Researcher: The target is an NHR domain-containing protein from Tetraodon nigroviridis.

Target sequence: HSCGGSCLGPLTFHCQVLGDKVSLSHGCRLATRMESTFKNGLVFSSRPVSLKEKIHLKVVRSAPNWHGALRVGFTSVHPAGRSLPLAPMAIPDLSEKPNHWAAAVHESYCTAGSELKFWVSSGGKMFLHVNDKDLEILQGVDVSKPLWAMIDIYGQTSSIFL

Starting nanobody: QVQLQESGGGLVQAGGSLRLSCAASGNIYSIYFMGWYRQAPGKERELVAGIKSGGRTYYADSVKGRFTISRDNAKNTVYLQMNSLKPEDTAVYYCAVEAILGRDIVVTRTYWGQGTQVTVSS

The predicted pose of the binder on its target:
């Protein structure tokens, strides 16, 4: 793919502000949560994302001994401003706070090899693309502020690639 | 809207038993998962026990053999029978329900109870 002068390259995870049980590799594009726990798997995009920018995730590994799966969303809180350790779970530990929006993806759609895309519209609606379908999964995202993608490598989901 | 009503907490002496219940009400297409988490002071919330719609159960190692989870699908109610209670079981116990509210089966909704205190005295 050619990339113009304003191209930012592939989206990466923020390399320093990570859930307590997350490790990164492949230039901060592959994030892996320890499979011994279901929690502490929060990650953020390394930069703000644009409205309508599709954030493409591939589920690389799944740990079927847990329940539930990844959570996806957005925040207007700059990752660098967060205290470590991060909250254990996007839902409910962040999603009930202002400036955070998250939805849980059903585990049957998050098996290894699954590909998902999510984005926010200019109208503050969050969409998920899975199995050739676009679904509105949340609304009310505050699009007047810069937004970072927020992903929780939760439960059965143990490794994801941007 | 989905609402959770928790009950059954309280104070009990070590070696005693309590039974927690959590009833989900509202416009629910199906409940995928029901479970109990707990949080003791200064500790992170942990999953204690869970049960999926097909009956598969999960228990934390610290409670296996002492706690039993069950559900009544007709009442959308989950129960946690807690036997042989120890002081380290002292915590706020939170019911958690993952539900599908309609034809949108790709995304689940997670509901949390307000918590019920369980205190085990020595």
């Amino acid at each position: 793919h050619s990339c113009g002068g304003s191209c930012l390259g592939p989206l990466t995870f923020h390399c320093q502000v990570l859930g307590d049980k997350v490790s990164l590799s492949h230039g901060c594009r592959l994030a892996t949560r320890m499979e011994s726990t279901f929690k502490n798997g929060l990650v953020f995009s390394s930069r703000p994302v644009s409205l309508k920018e599709k954030i493409h995730l591939k589920v690389v590994r799944s740990a079927p001994n847990w329940h539930g799966a990844l959570r996806v969303g957005f925040t207007s809180v700059h990752p660098a401003g967060r205290s470590l350790p991060l909250a254990p779970m996007a839902i409910p530990d962040l999603s009930e706070k202002p400036n955070h929006w998250a939805a849980a993806v059903h585990e049957s759609y998050c098996t290894a090899g699954s590909e998902l895309k999510f984005w926010v519209s200019s109208g503050g609606k969050m969409f998920l693309h899975v199995n050739d379908k676009d679904l509105e999964i949340l609304q009310g995202v505050d699009v007047s502020k810069p937004l970072w993608a927020m992903i929780d490598i939760y439960g059965q989901t143990s490794s994801i690639f941007l | 809207q989905v609402q959770l009503q928790e009950s059954g907490g309280g104070l009990v002496q070590a070696g005693g038993s309590l039974r927690l219940s959590c009833a989900a009400s509202g416009n629910i297409y199906s409940i995928y998962f029901m479970g109990w988490y707990r949080q003791a002071p200064g500790k992170e919330r942990e999953l204690v026990a869970g049960i999926k719609s097909g009956g598969r159960t999960y228990y934390a190692d610290s409670v296996k053999g002492r706690f039993t989870i069950s559900r009544d699908n007709a009442k959308n109610t989950v129960y946690l029978q807690m036997n042989s209670l120890k002081p380290e079981d002292t915590a706020v116990y939170y019911c958690a329900v993952e539900a599908i509210l309609g034809r949108d089966i790709v995304v689940t909704r997670t509901y949390w109870g307000q918590g019920t205190q369980v205190t085990v005295s020595s």

All structures, and all verdicts on whether a change helps or harms binding, are computed rather than measured.

The first step is Y58->F in the binder's CDR2, numbering each chain sequentially. How does it fare?

Modeller: It scores above the starting design and becomes the baseline. Without its hydroxyl, the ring trades packing against target W66 for target H67, so a less polar ring may suit this loop. Elsewhere, binder I100 gains contact with target H106, while binder Y32 loses its hydrogen bond to target E107 and binder L47 leaves target H67.

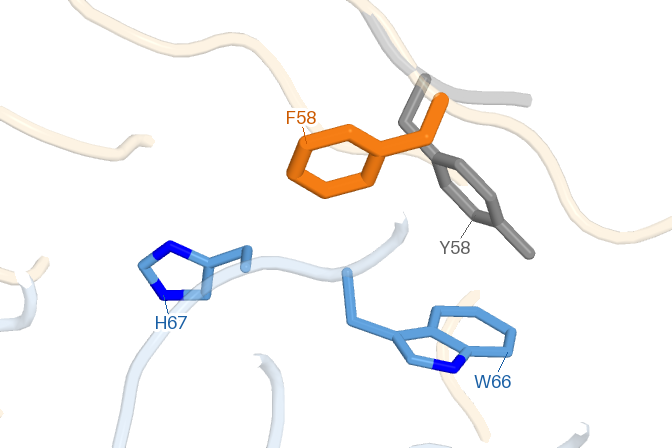
Y58->F beside target W66 and H67, with the old side chain gray, the new one orange and target residues blue. Here and below, any dashes link polar atoms that lie close in one sampled model; the text follows the consensus of the predictions, so the two can differ.

Researcher: What about F33->L, in CDR1?

Modeller: That scores below the baseline. Binder F33 rests against target H67, and with leucine the complex cannot be modelled reliably. A flat ring probably fits the histidine better than a branched chain does, so F33 stays.

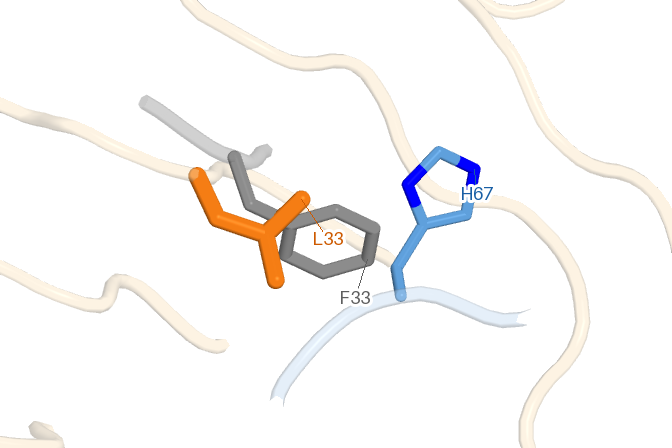
F33->L next to target H67.

Researcher: And F58->Q, back in CDR2?

Modeller: The glutamine version scores below the baseline. A flexible, polar amide replaces the ring that meets target H67, and no dependable placement emerges. Together with the tyrosine result, this suggests the position prefers a nonpolar ring.

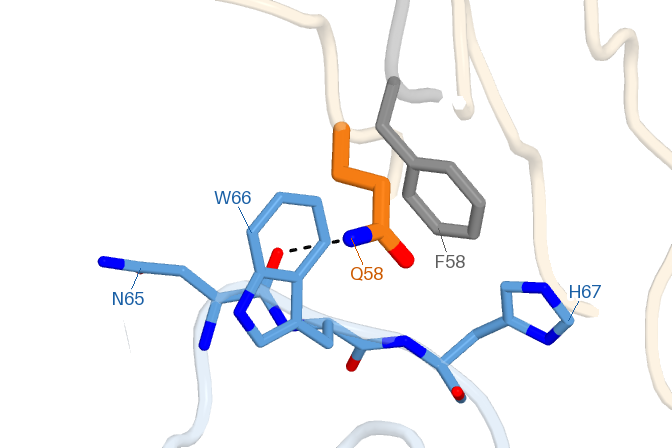
F58->Q with target N65, W66 and H67.

Researcher: What happens with F33->L + V107->I, which involves CDR3 too?

Modeller: The pair scores below the baseline. Binder F33 normally touches target H67, and binder V107 touches target I137, but the variant's arrangement is too uncertain to read. Since F33->L is unfavorable alone, this says little about the larger side chain at 107.

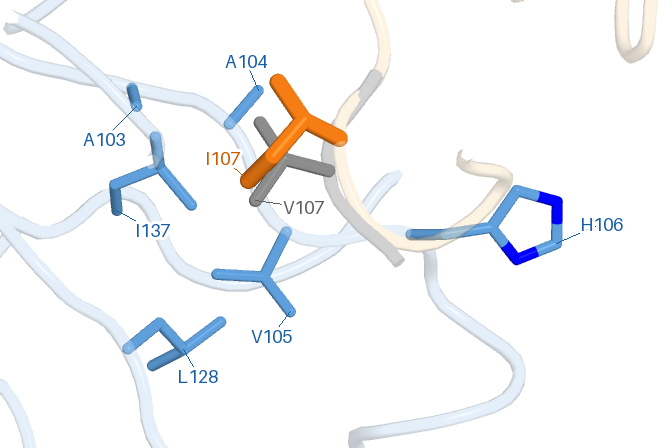
V107->I among target A104, V105, L128 and I137.

Researcher: How about R56->K + E98->L, in CDR2 and CDR3?

Modeller: It scores far below the baseline, with no trustworthy model of the complex. Binder R56 only grazes target P64 and N65, whereas binder E98 lies against target H67 and forms a salt bridge with target R71. Lysine keeps its position's charge, while leucine removes one from a polar site. That makes E98->L the likelier cause, though neither change is isolated.

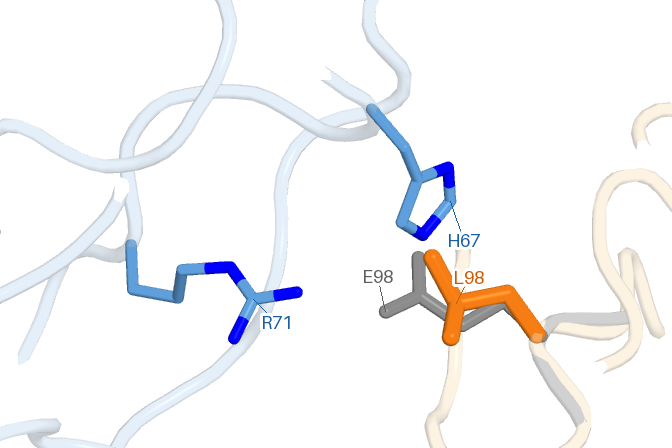
E98->L near target H67 and R71, with the variant laid onto the earlier design's pose.

Researcher: Next is Y32->D + T108->V, in CDR1 and CDR3.

Modeller: Together they score above the baseline, and both carry forward. Binder Y32 packs against target H106 and E107; aspartate instead hydrogen-bonds to H106, despite sitting near the like charge of E107. Binder V108 keeps the backbone hydrogen bond to target A104 and the contact with H106, and adds packing against A104, plausibly because a methyl replaces a hydroxyl. Binder I100 loses its packing with target H106. Either change could supply the gain.

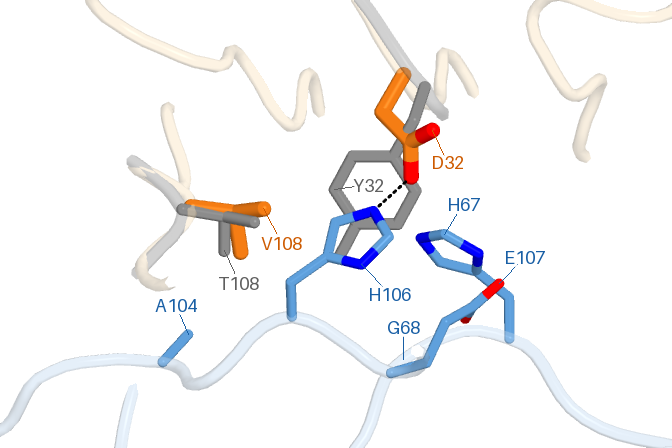
Y32->D + T108->V with target A104, H106 and E107.

Researcher: What does D104->S do in CDR3?

Modeller: It scores about level with the baseline and is not kept. Binder D104 leans on target L135, which the shorter serine hardly reaches. New contacts, from binder L47 to target W66 and binder W112 to target M89, may compensate.

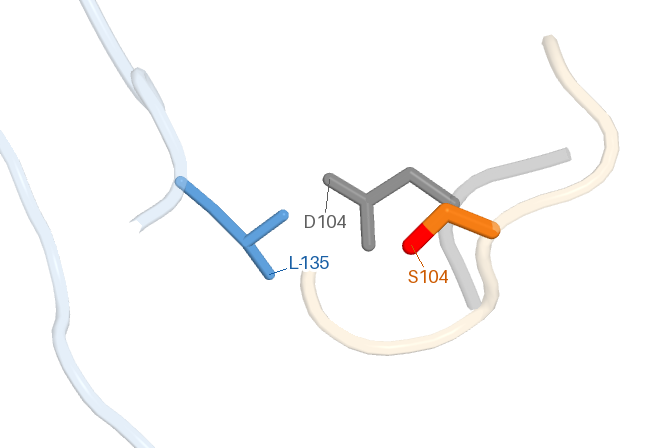
D104->S beside target L135.

Researcher: And D104->N at the same position?

Modeller: Again roughly a tie, so aspartate stays. Asparagine merely brushes target L135 and E136, and binder W112 again picks up target M89. Neither the charge nor the packing at 104 seems essential in this design.

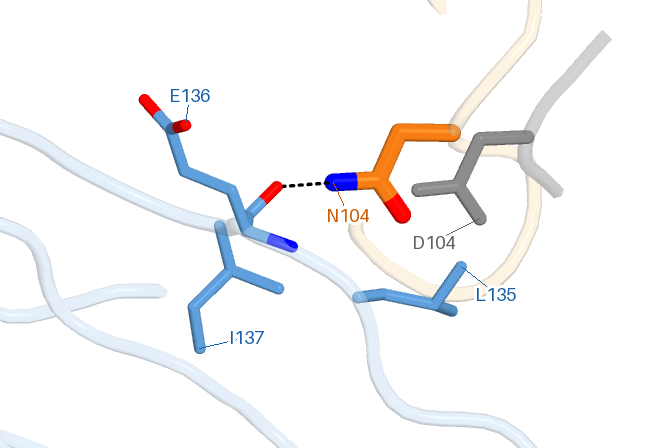
D104->N with target L135, E136 and I137.

Researcher: What comes of E98->D + V108->T, both in CDR3?

Modeller: This combination scores below the baseline. The shorter acid keeps a hydrogen bond to target H67 but loses its packing there and the salt bridge to target R71. Threonine retains the backbone bond to target A104 but no longer packs against it. Binder R109 also loses its hydrogen bond to the backbone of target I137. This step cannot separate those costs.

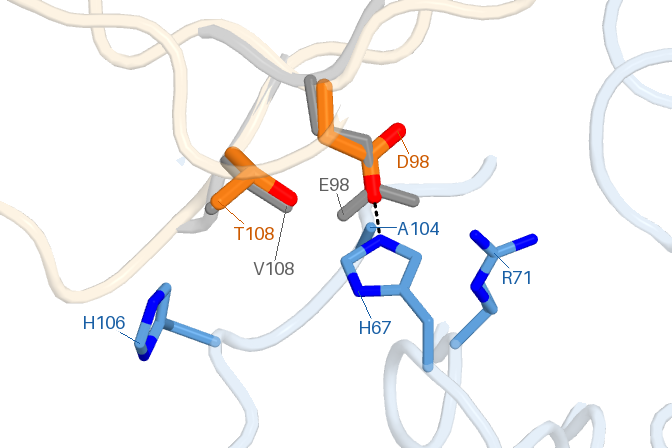
E98->D + V108->T with target H67, R71, A104 and H106.

Researcher: How does T110->I do, further along CDR3?

Modeller: Isoleucine scores above the baseline and is adopted. Threonine touches target I91, while isoleucine reaches both I91 and target A104. Both are nonpolar, so a larger hydrocarbon side chain probably covers them better.

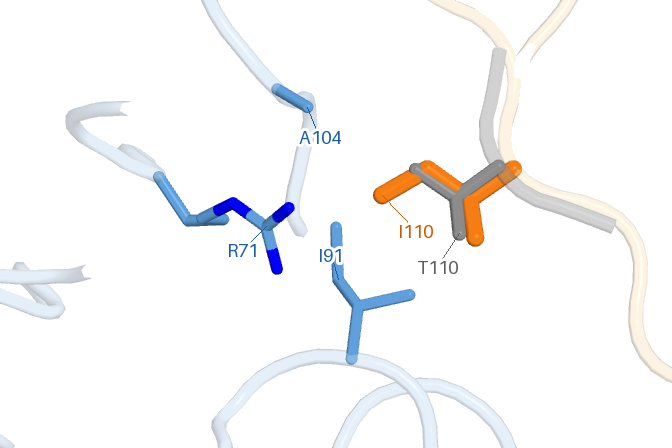
T110->I near target R71, I91 and A104.

Researcher: And I105->S + V108->T, in the same loop?

Modeller: They score about even with the baseline, which stands. Serine gives up the contact with target Y109, while threonine makes the same contacts that valine now does, with target H106 and the backbone of A104. Binder V106 gains target L128 and binder V107 gains target A104, perhaps offsetting the loss. Threonine being tolerated here hints that E98->D was the costlier half of the earlier pair.

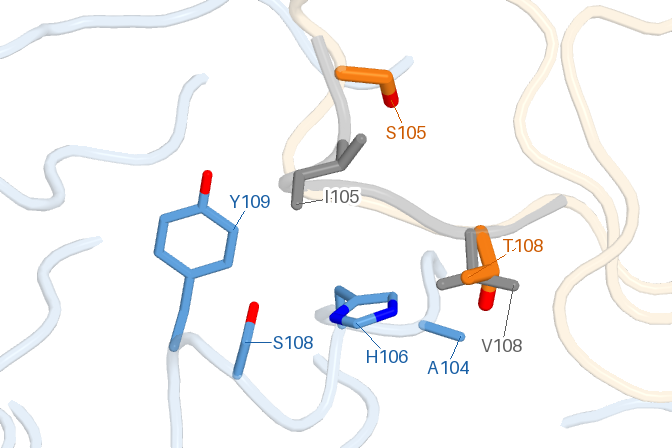
I105->S + V108->T with target A104, H106 and Y109.

Researcher: What about I100->F, also in CDR3?

Modeller: It scores above the baseline and takes its place. Isoleucine scarcely reaches target H106, whereas the larger ring packs against it, a likely source of the gain. Binder E44 adds packing with target K39, and binder D104 forms a salt bridge with target K133. The bridge from binder E98 to target R71 disappears, so it is apparently dispensable here.

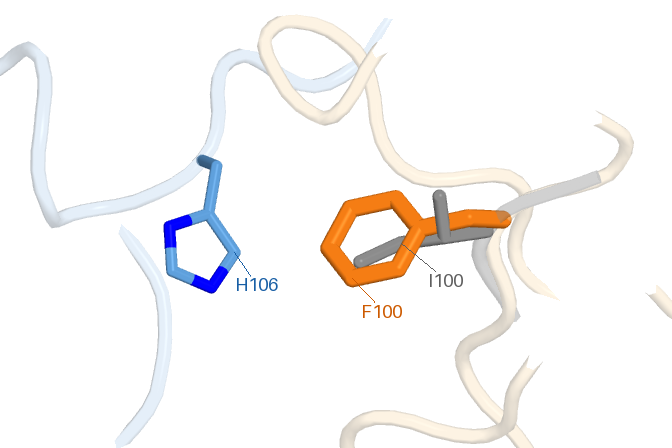
I100->F beside target H106.

Researcher: Returning to CDR1, how does F33->V compare?

Modeller: Valine scores below the baseline. It still touches target H67, so that contact alone doesn't explain the drop. Binder E46 loses a salt bridge to target K39, and binder R56 a hydrogen bond to the backbone of target P64. In return, binder Y37 gains a hydrogen bond to target Y154, and binder D32 escapes the like charge of target E107. Given the leucine result, the ring may help seat the whole binder.

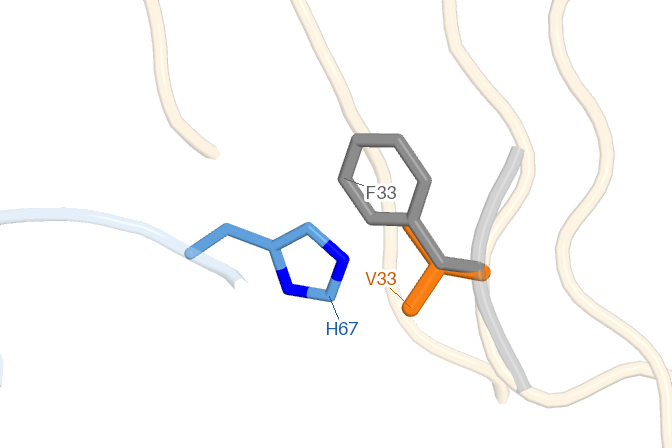
F33->V next to target H67.

Researcher: And its neighbor, D32->A?

Modeller: That scores below the baseline. Alanine removes the like-charge pairing with target E107, but also the hydrogen bond to target H106, which it only skims. Binder E46 again loses its bridge to target K39, while binder Y37 bonds to target Y154. Aspartate's hydrogen bond seems worth more than the repulsion costs.

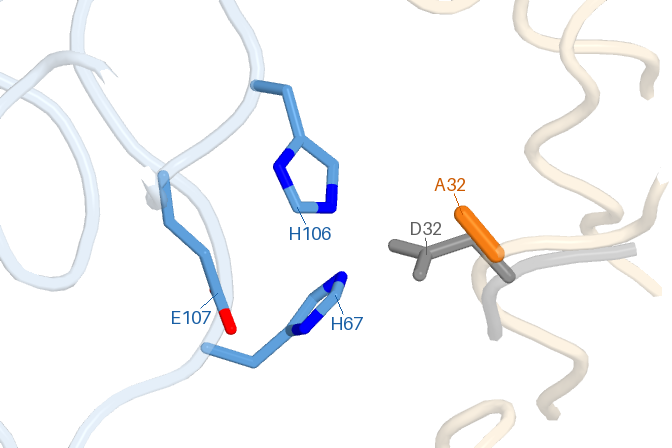
D32->A with target H67, H106 and E107.

Researcher: What does F100->I + V106->A give in CDR3?

Modeller: A design that scores below the baseline. Position 100 is left with a glancing touch on target H106. Alanine keeps the backbone bond to H106 and the contact with target Y109, but loses target V130 and L135. Binder K52 gains a hydrogen bond to target H67 and binder E98 recovers its bridge to target R71, yet the lost packing apparently outweighs both. Undoing the favorable F100 could account for the drop alone, so alanine's share is unclear.

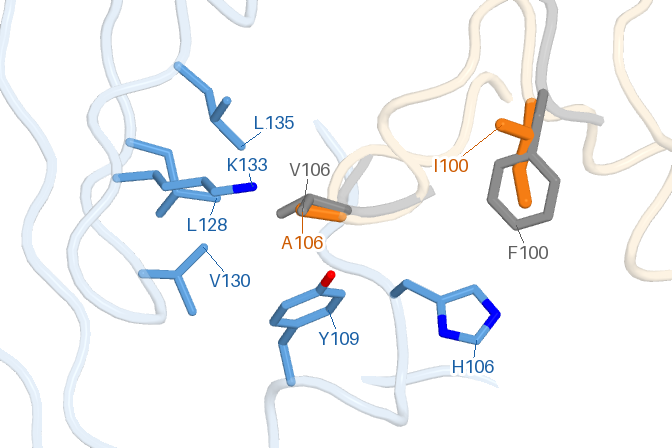
F100->I + V106->A with target H106, Y109, V130 and L135.

Researcher: Which design is best overall?

Modeller: The one carrying Y32->D + Y58->F + I100->F + T108->V + T110->I. It scores far above the starting design, and its interface is predicted with confidence.

Its sequence: QVQLQESGGGLVQAGGSLRLSCAASGNIYSIDFMGWYRQAPGKERELVAGIKSGGRTFYADSVKGRFTISRDNAKNTVYLQMNSLKPEDTAVYYCAVEAFLGRDIVVVRIYWGQGTQVTVSS

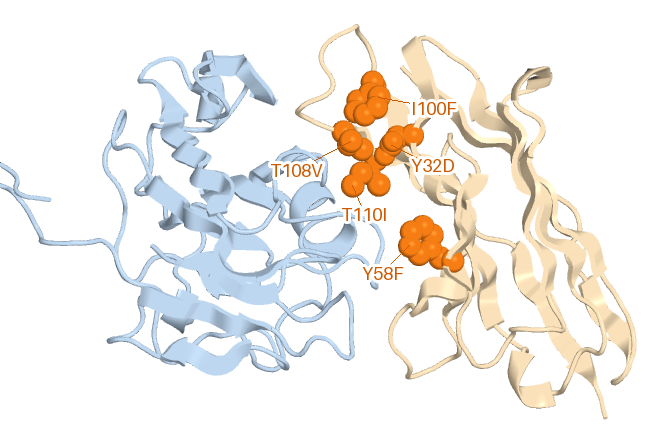
The whole final complex, with the target pale blue, the binder pale orange and side chains that differ from the start as orange spheres.

Researcher: So what does this target want from a binder?

Modeller: The predictions favor rings against its two interface histidines: binder F33 and F58 at target H67, with F58 also on target W66, and binder F100 at target H106. They also favor hydrogen-bonding partners there, binder D32 for H106 and probably binder E98 for H67.

In CDR3, they favor backbone bonds from binder 106 and 108 to target H106 and A104, surrounded by nonpolar side chains. Binder V106 covers target Y109, V130 and L135, binder V107 meets target I137, and binder I110 spans target I91 and A104. The framework contributes too, though no step changes it: binder Y37 and L47 lie on target F38, binder E44 and E46 pair with target K39, and binder W112 rests on target M89 and P92.

Binder positions 104 and 105 look more tolerant. The predictions argue against aliphatic replacements at 33, glutamine at 58, alanine at 32 and, less certainly, a shorter or nonpolar residue at 98. They also discourage giving up packing or a hydrogen bond just to improve a charge pairing.